# An antibody Fv against a pyrroline-5-carboxylate reductase domain

The surface covered by this antibody Fv combines a hydrophobic patch, an acidic loop and a neighboring helical face. It belongs to a pyrroline-5-carboxylate reductase catalytic N-terminal domain-containing protein from a Deltaproteobacteria bacterium. All structures here are computed, and the effects on binding are estimates that no experiment has tested.

Target sequence: MKLALIGGGNMGGALLKAFVKSGILPAQQTLLIEPDQQKREMLVQETHCRAKADLDDEISGVDAMLLAVKPQSASALMPQLKPFVAGDPLLISVMAGVSM

Starting design: VH: EVQLQESGPSLVKPSQTLSLTCSVTGDFNEFFRWSWIRKFPGNKLEYMGYIRGSGETGYHPSLKSRISITRDTSKNQYYLQLNSVTTEDTATYYCARSSGPYWGQGTSVTVSS VL: DIVLTQSPATLSVTPGDSVSLSCRASQSVSKELHWYQQKSHESPRLLIKYASRSASGIPSRFSGSGSGTDFTLSINSVETEDFGMYFCQQTLSEISTFGGGTKLEIK

Co-folded model of the target and the binder:
Amino acid sequence: MKLALIGGGNMGGALLKAFVKSGILPAQQTLLIEPDQQKREMLVQETHCRAKADLDDEISGVDAMLLAVKPQSASALMPQLKPFVAGDPLLISVMAGVSM
Amino acid sequence: EVQLQESGPSLVKPSQTLSLTCSVTGDFNEFFRWSWIRKFPGNKLEYMGYIRGSGETGYHPSLKSRISITRDTSKNQYYLQLNSVTTEDTATYYCARSSGPYWGQGTSVTVSS
Amino acid sequence: DIVLTQSPATLSVTPGDSVSLSCRASQSVSKELHWYQQKSHESPRLLIKYASRSASGIPSRFSGSGSGTDFTLSINSVETEDFGMYFCQQTLSEISTFGGGTKLEIK
């Protein structure tokens, strides 16, 4: 399974580390999107996942997109994900889904 | 849908600062890279630089000494400042979001005394 | 600094001809090479991304190939609306670069 994790803040970072450590997702099949260079580099060093600063068409082929961003950011971002969902990925918002 | 529109002066005198605004309708989002690109007479394109949602910038090495790209997220705008312009800075200036991609219409700037 | 060299600089053809445009990088850009069309007084239009992937809404007569340093944009059966400038762009480096362009003009 290929996963794009959008947002490497406290929650996104913790989820990324947990998924990689548990073996649920190999680091090679996980792409982190995190605009902050320091956060991005730290998470890559810890997890050895692939990372990019920006959303681009590379994520079009993933099986799932996990949005680990604030609810306000998720609402603004969701309409902009449309060009990337041509592969019909599972779209999950963790901040919008905090009610679990 | 995202739309970008450049605005600013069409004529700037040598040695002055060129200041342009890119207004974004739709989502000015932190997860995208927001760029300035220019086309010279003779159809040569130059990637001038970018600003990310984090505020991180990157600039073309030949422009580093005189370029600044900034943003105002509350206005959905980002800006180009190019100091000490010469006639060689005459070009059509575009703002663009690299993913999509979405380009503005471009604004023609002439540097002339 | 990654230099992209496009050839030929100008390509004169008759509608219906098939053509190939070349872009050569000074060092490997893997598949981080994209093709744009720009007609007079218009903004650039993305045709091909990542060397060979067609952008949304682009006619099938446009195709791209290549990897590393040598890239080709092919246009099967050129149509009158295809005349204009064509640029390659690399996005491997943080500050991207463009090729010098190929002008496709009517013979």
């Amino acid at each position: 399974m290929k996963l794009a994790l959008i947002g490497g803040g406290n929650m996104g970072g913790a989820l990324l580390k947990a998924f990689v450590k548990s073996g649920i997702l190999p680091a090679q099949q996980t792409l982190l999107i995190e605009p902050d260079q320091q956060k991005r580099e730290m998470l890559v060093q810890e997890t050895h996942c692939r990372a990019k600063a920006d959303l681009d068409d590379e994520i079009s082929g993933v099986d799932a997109m996990l949005l680990a961003v604030k609810p306000q950011s998720a609402s603004a971002l969701m309409p902009q994900l449309k060009p990337f969902v041509a592969g019909d990925p599972l779209l999950i918002s963790v901040m919008a889904g905090v009610s679990m | 849908e995202v739309q970008l529109q450049e605005s600013g002066p069409s004529l700037v005198k040598p040695s002055q600062t060129l200041s342009l605004t890119c207004s974004v309708t739709g989502d000015f989002n932190e997860f995208f890279r927001w760029s300035w690109i220019r086309k010279f007479p003779g159809n040569k394109l130059e990637y001038m630089g970018y600003i990310r949602g984090s505020g991180e910038t990157g600039y073309h090495p030949s422009l580093k000494s005189r370029i600044s790209i900034t943003r105002d997220t509350s206005k959905n705008q980002y800006y180009l400042q190019l100091n000490s312009v010469t006639t060689e800075d005459t070009a059509t200036y575009y703002c663009a979001r690299s993913s999509g991609p979405y380009w503005g219409q471009g604004t023609s700037v002439t540097v002339s005394s | 600094d990654i230099v992209l060299t496009q050839s030929p600089a100008t390509l004169s053809v008759t509608p219906g001809d098939s053509v190939s445009l070349s872009c050569r990088a000074s060092q490997s850009v893997s598949k981080e090479l994209h093709w744009y069309q720009q007609k007079s007084h218009e903004s650039p239009r993305l045709l091909i991304k990542y060397a060979s992937r067609s952008a949304s809404g682009i006619p099938s007569r446009f195709s791209g190939s290549g990897s590393g340093t040598d890239f080709t944009l092919s246009i099967n059966s050129v149509e009158t609306e295809d005349f204009g400038m064509y640029f390659c762009q690399q996005t491997l480096s943080e500050i991207s670069t463009f090729g010098g362009g190929t002008k496709l003009e009517i013979k």

Numbering is sequential along each chain. Binder residues are marked heavy-chain or light-chain, and all others belong to the target. Each trial edits the working design, the best so far, and is compared with it.

## 1. Heavy-chain F32D

Heavy-chain F32, in CDR-H1, rests against target L55, L77, Q80 and F84. What happens if it becomes aspartate?

Computed binding goes down sharply, and the edit is dropped. The variant cannot be placed reliably on the target. A short, charged side chain is probably a poor substitute for a ring among mostly nonpolar neighbors.

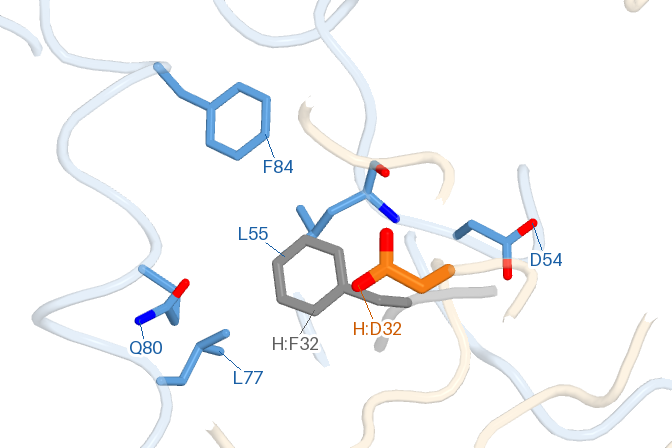
Heavy-chain F32D overlaid on the earlier pose, with the old side chain gray, the new one orange and target D54, L55, L77, Q80 and F84 blue. Throughout, dashed lines are the polar contacts of just the one model drawn; a bond that most other predictions lack is treated as absent in the text.

## 2. Heavy-chain F31N

Heavy-chain F31 nestles among target I6, G7, P35, L55, V69 and L77, and its backbone hydrogen-bonds to that of L55. How does asparagine fare here?

Predicted binding is far weaker, so phenylalanine stays. No dependable pose emerges, likely because a small polar amide cannot fill this hydrophobic pocket.

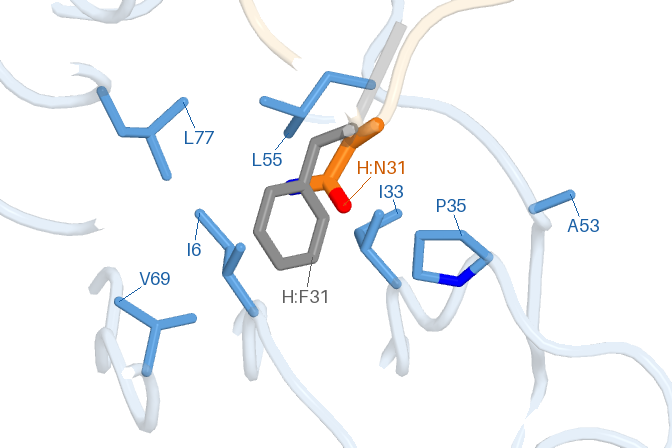
Heavy-chain F31N overlaid on the earlier pose, among target I6, P35, L55, V69 and L77.

## 3. Heavy-chain S99Y

In CDR-H3, heavy-chain S99 touches target D56 and hydrogen-bonds to the backbone of L55. What does tyrosine do in its place?

The edit is predicted to be harmless but no improvement, and it is not kept. Tyrosine contacts D56, D57 and F84 and hydrogen-bonds to D57, while heavy-chain F31 reaches I33. These gains may merely offset the lost bond to L55.

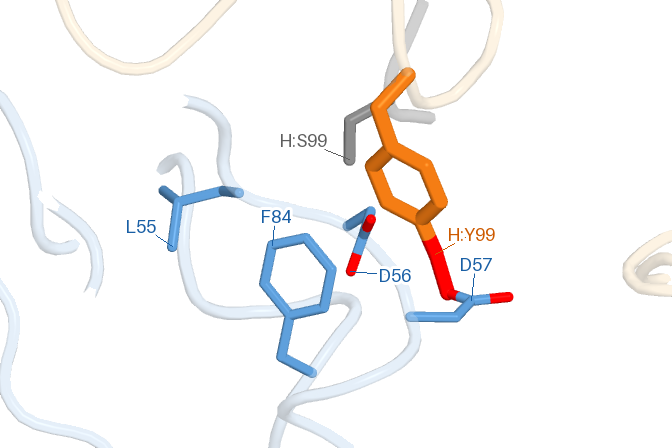
Heavy-chain S99Y with target L55, D56, D57 and F84.

## 4. Heavy-chain R52K

Heavy-chain R52, in CDR-H2, lies against target A53 and forms a salt bridge with D54. How does lysine compare?

The variant is expected to be a much weaker binder and is set aside. Its placement is uncertain. Since the charge is unchanged, arginine's reach and its flat, hydrogen-bonding guanidinium group probably matter.

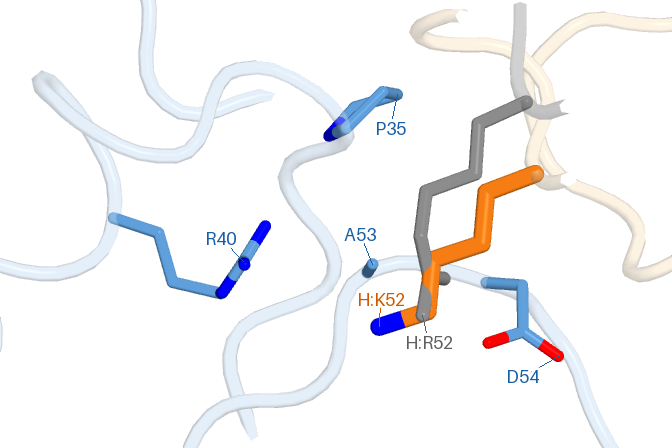
Heavy-chain R52K with target P35, R40, A53 and D54.

## 5. Heavy-chain R33K, light-chain E32N and R53Y

Heavy-chain R33 forms a salt bridge with target D54, light-chain E32 has no lasting contact, and light-chain R53 grazes D57 and S60. What follows when they become lysine, asparagine and tyrosine, respectively?

Computed binding goes up, and all three edits enter the working design. The lysine keeps the salt bridge, the asparagine touches D56 and D57 and hydrogen-bonds to the D57 backbone, and the tyrosine lies against K82 and P83.

The binder also repositions: light-chain K31 engages D57 and heavy-chain F32 meets A76, while heavy-chain D27 leaves the helix and heavy-chain F31 loses its backbone bond to L55. Removing a negative charge near the acidic loop may help, but no single edit can be credited.

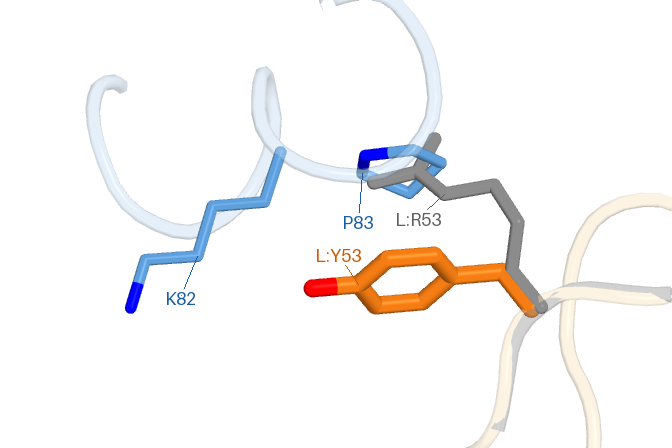
Light-chain R53Y with target K82 and P83, the old binder overlaid on the new pose.

## 6. Heavy-chain R52S and S99Q, light-chain Y50I

Heavy-chain R52 now touches target P35 while pairing with D54, heavy-chain S99 skims Q80, and light-chain Y50 lies against D56, P83 and F84. What is the effect of serine, glutamine and isoleucine, respectively?

The combination is predicted to be severely damaging and is discarded. It yields no trustworthy pose. Losing the arginine could be enough, given trial 4, though the other edits may contribute.

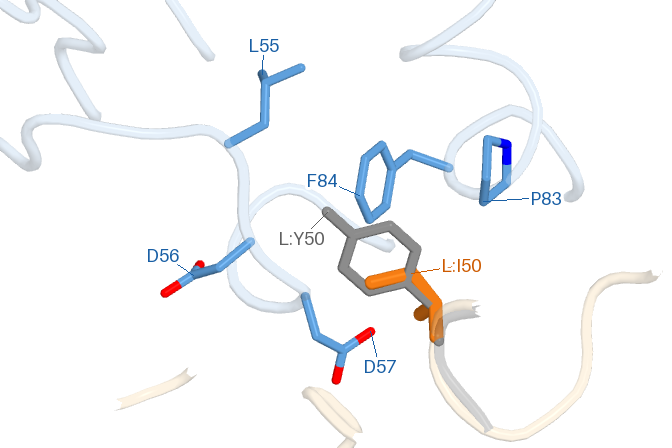
Light-chain Y50I overlaid on the earlier pose, near target D56, P83 and F84.

## 7. Light-chain L92K

Light-chain L92, in CDR-L3, only brushes target D56. What does a lysine do here?

Predicted binding is stronger, and the edit joins the working design. The lysine makes no persistent contact, so contacts do not explain the gain. Longer-range attraction to the acidic loop is one possibility.

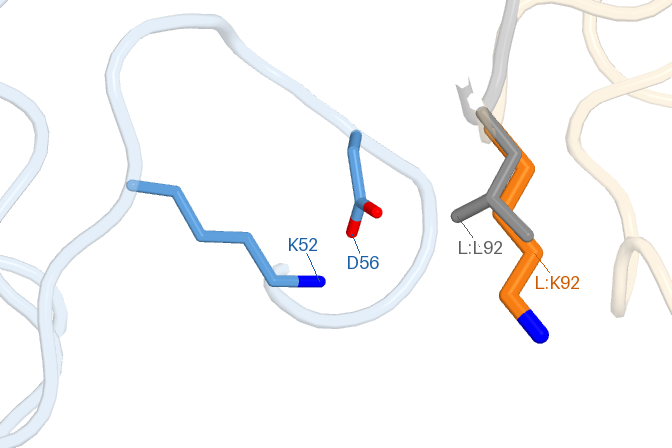
Light-chain L92K with target K52 and D56.

## 8. Light-chain K31Y, N32Y and Y53R

Light-chain K31 and N32 both touch and hydrogen-bond to target D57, the asparagine also meeting D56, while light-chain Y53 contacts K82 and P83. What happens with tyrosines at the first two positions and arginine at the third?

Computed binding goes down steeply, and none of the edits is kept. The binder moves, leaving both new tyrosines just brushing E58. The arginine forms a salt bridge with D57, but heavy-chain K33 loses its own to D54. Disrupting the CDR-L1 hold on D57 is a plausible cause.

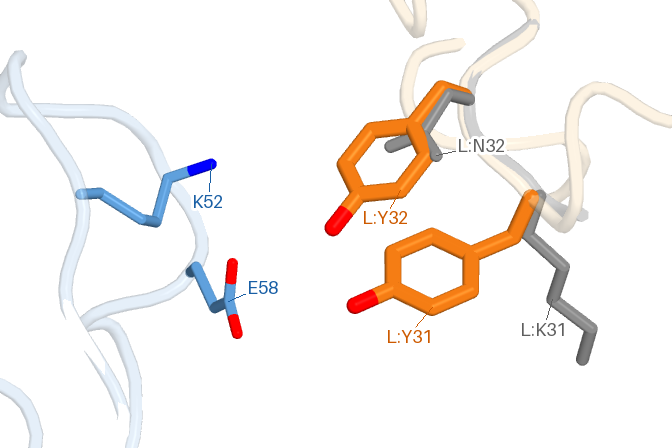
Light-chain N32Y and K31Y with target K52 and E58, the old binder overlaid on the new pose.

## 9. Heavy-chain K33R, light-chain N32Y and Y53R

Heavy-chain K33 pairs with target D54, light-chain N32 holds D56 and D57, and light-chain Y53 meets K82 and P83. How does the design respond to arginine, tyrosine and arginine, respectively?

It is expected to be a weaker binder, so the working design stands. In an altered pose, the heavy-chain arginine keeps the D54 bridge, the tyrosine hydrogen-bonds to E58, and the light-chain arginine only skims D57 and S60. CDR-H3 loses its hydrogen bonds to Q80. The retained bridge and the E58 bond may explain why the loss is milder than in trial 8.

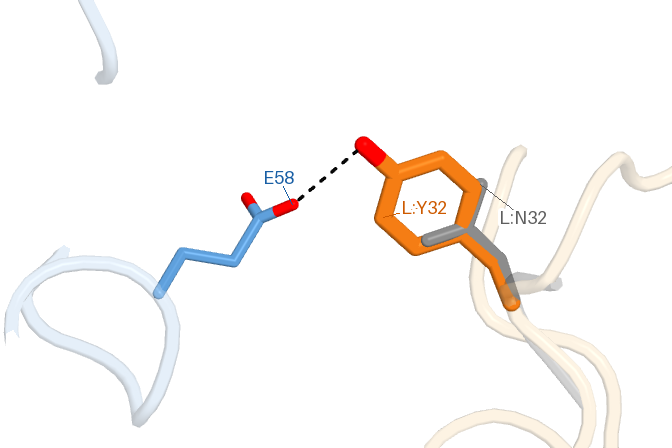
Light-chain N32Y with target E58, the old binder overlaid on the new pose.

## 10. Heavy-chain N29M

Heavy-chain N29 makes glancing contact with target Q72, S73 and A76. How does methionine do at this edge?

The edit is predicted to be harmful and is left behind. Methionine finds no steady partner, and the binder slides, with heavy-chain F31 and F32 meeting L55 and heavy-chain K33 losing D54. The effect seems indirect, perhaps through the shape of CDR-H1.

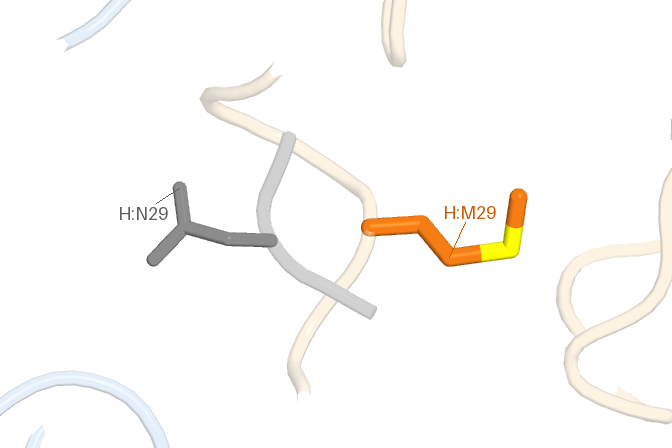
Heavy-chain N29M, with the old binder overlaid on the new pose and no target residue close enough to draw.

## 11. Heavy-chain S99D

Heavy-chain S99 now touches and hydrogen-bonds to target Q80. What changes with aspartate?

Predicted binding is weaker, and serine stays. Aspartate keeps both interactions, but the backbone of heavy-chain G100 loses its bond to Q80. Since the larger tyrosine was tolerated in the earlier pose, charge is a likelier problem than size.

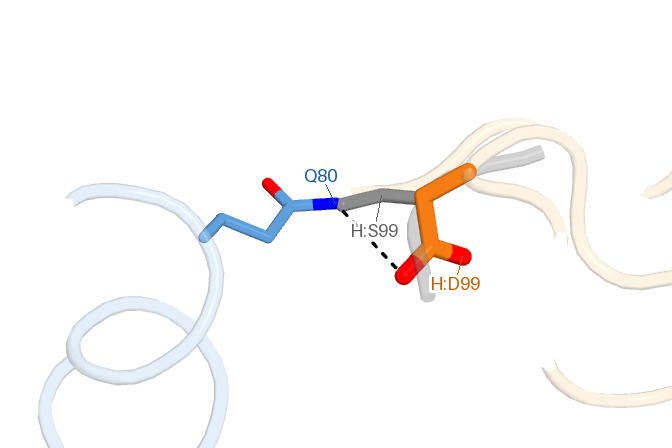
Heavy-chain S99D with target Q80.

## 12. Light-chain N32Y

Light-chain N32 sits against target D56 and D57, hydrogen-bonding to the latter's backbone. What does tyrosine do with no accompanying edits?

Computed binding goes down a long way, and the edit is rejected. The ring merely grazes E58, and the displaced binder loses the bonds from heavy-chain K33 to D54 and heavy-chain S99 to Q80. Tyrosine is probably too bulky for asparagine's niche, which may also underlie trials 8 and 9.

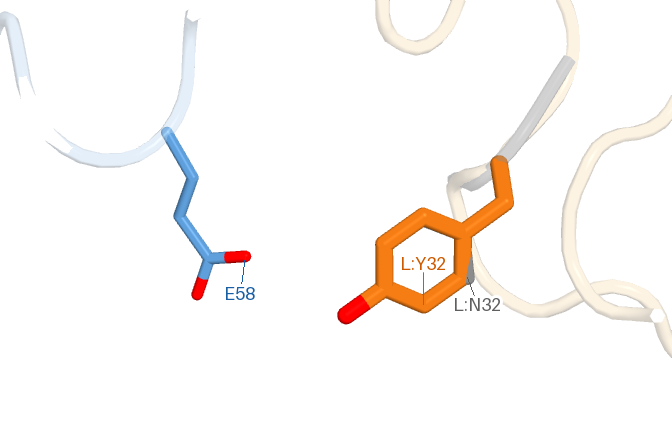
Light-chain N32Y with target E58, the old binder overlaid on the new pose.

## 13. Heavy-chain F32P

In the current pose, heavy-chain F32 leans on target A76 and L77. How does proline compare?

Proline is predicted to be highly damaging and is not adopted. It makes no lasting contact, heavy-chain F31 loses L77, and heavy-chain S99 loses its Q80 bond. Together with trial 1, this suggests a need for a large nonpolar side chain, though proline may also distort the loop.

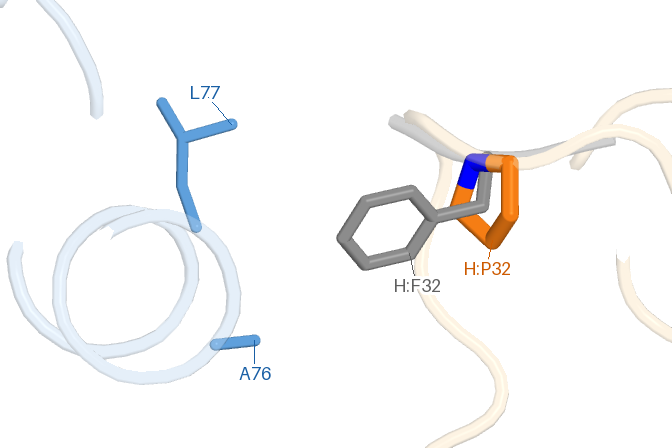
Heavy-chain F32P with target A76 and L77.

## 14. Light-chain S30G

Light-chain S30 hydrogen-bonds to target D57. What happens when glycine removes its side chain?

Predicted binding is about the same, and the working design keeps serine. Glycine only skims D57, and contacts from heavy-chain K33 to D54 and light-chain N32 to D56 loosen. The serine's bond seems dispensable, perhaps because its neighbors still hold D57.

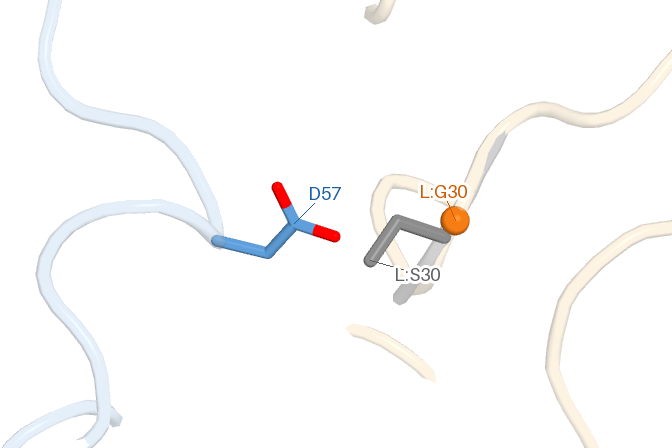
Light-chain S30G with target D57.

## 15. Heavy-chain F31H and E56L, light-chain Y53W

Heavy-chain F31 contacts target I6, P35, V69 and L77, heavy-chain E56 brushes P35 and Q37, and light-chain Y53 meets K82 and P83. What comes of histidine, leucine and tryptophan, respectively?

This variant is expected to be a far weaker binder and is dropped. Histidine keeps the pocket contacts except I6, leucine touches D36, and tryptophan retains K82 and P83. Light-chain S30 loses its D57 bond. A polar ring in the hydrophobic pocket is the leading suspect, in line with trial 2, but its effect is not isolated.

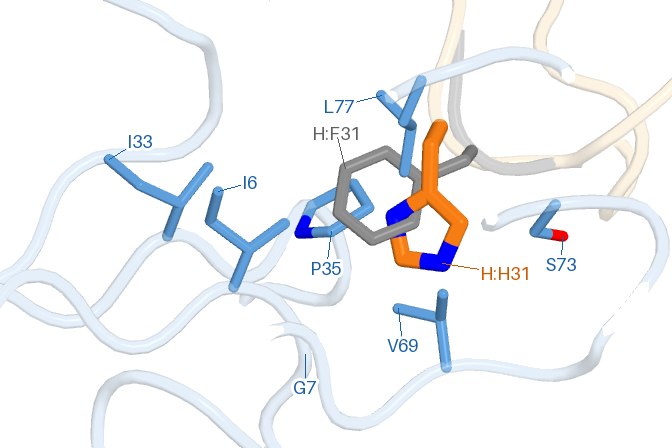
Heavy-chain F31H among target I6, P35, V69 and L77.

## 16. Heavy-chain G100S

The backbone of heavy-chain G100 hydrogen-bonds to target Q80. What does serine do here?

The edit is predicted to be tolerated, with no real gain, and is not carried forward. Serine only grazes Q80, while heavy-chain F31, F32 and K33 lose close contact with I6, L77 and D54, respectively. These interactions appear to count for little, so the lost backbone bond alone may not explain trial 11.

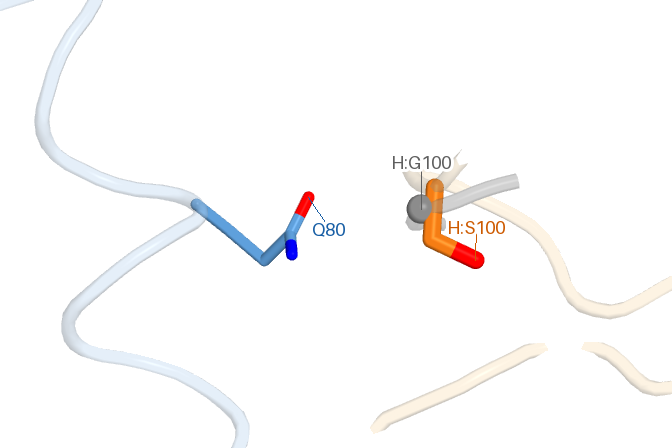
Heavy-chain G100S with target Q80.

## 17. Heavy-chain P101D

Heavy-chain P101, in CDR-H3, has no regular contact with the target. How does aspartate fare?

It is predicted to be advantageous and becomes part of the working design. Aspartate hydrogen-bonds to Q80, and heavy-chain F31 gains S73, although the I6, L77 and D54 contacts lost in trial 16 go here too. The new bond probably helps, and releasing proline's backbone constraint may also contribute.

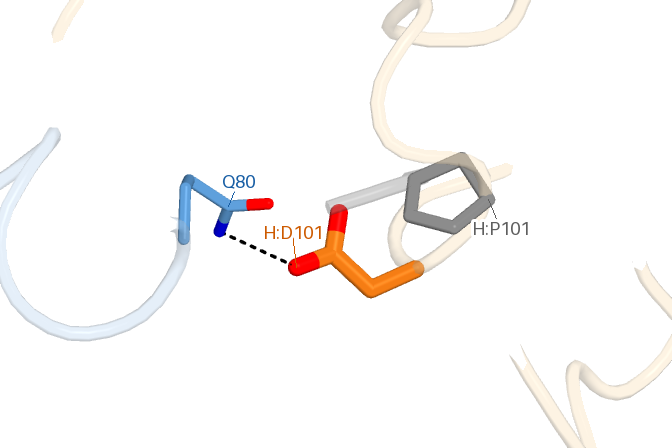
Heavy-chain P101D with target Q80.

## 18. Heavy-chain E30D and F31Y, light-chain Y53M

Heavy-chain E30 skims target P35, heavy-chain F31 sits among G7, P35, V69, S73 and L77, and light-chain Y53 touches K82 and P83. What results from aspartate, tyrosine and methionine, respectively?

Predicted binding is much weaker, and the edits are discarded. Aspartate and tyrosine keep their predecessors' contacts, while methionine retains only P83. So little changes that contacts hardly explain the loss. Burying tyrosine's hydroxyl could be costly, but the three edits cannot be separated.

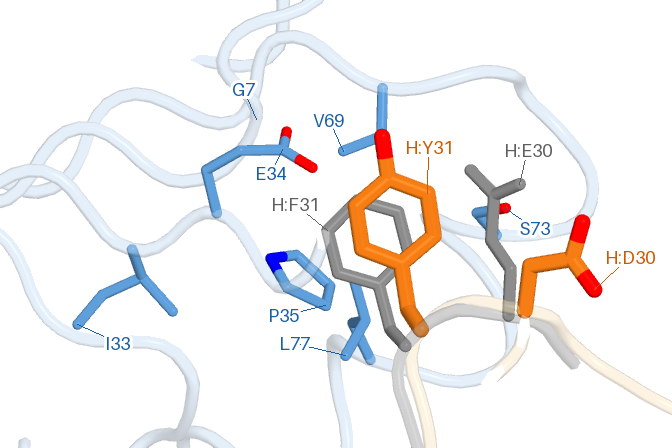
Heavy-chain F31Y and E30D with target G7, P35, V69, S73 and L77.

## What this target wants

The best design comes from trial 17 and carries heavy-chain R33K and P101D with light-chain E32N, R53Y and L92K. Its predicted binding is far stronger than that of the starting design, and its interface is modeled with confidence.

Final design: VH: EVQLQESGPSLVKPSQTLSLTCSVTGDFNEFFKWSWIRKFPGNKLEYMGYIRGSGETGYHPSLKSRISITRDTSKNQYYLQLNSVTTEDTATYYCARSSGDYWGQGTSVTVSS VL: DIVLTQSPATLSVTPGDSVSLSCRASQSVSKNLHWYQQKSHESPRLLIKYASYSASGIPSRFSGSGSGTDFTLSINSVETEDFGMYFCQQTKSEISTFGGGTKLEIK

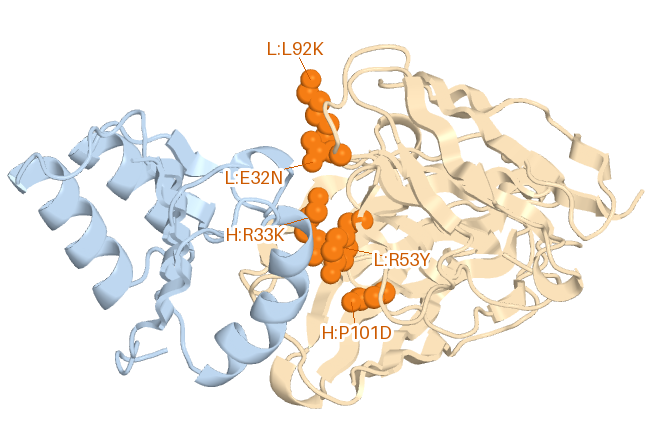
The whole final complex, with the target pale blue, the binder pale orange and the side chains that differ from the start as orange spheres.

The predictions favor phenylalanine at heavy-chain 31, in the pocket around target G7, P35, V69 and L77, and at heavy-chain 32, against A76 and Q80. At the acidic loop, they favor arginine at heavy-chain 52 to pair with D54 and a compact asparagine at light-chain 32 to bond with the D57 backbone, beside light-chain K31. Lysine at light-chain 92 is favored without any steady contact.

Along the helix, aspartate at heavy-chain 101 suits Q80. The tyrosines at light-chain 50 and 53 cover the surface around P83, though neither was tested alone. Light-chain 30 and heavy-chain 100 tolerate the small substitutions tried.

The predictions argue against more polar side chains at heavy-chain 31, aspartate or proline at heavy-chain 32, replacing heavy-chain R52 even with lysine, tyrosine at light-chain 32, methionine at heavy-chain 29 and aspartate at heavy-chain 99.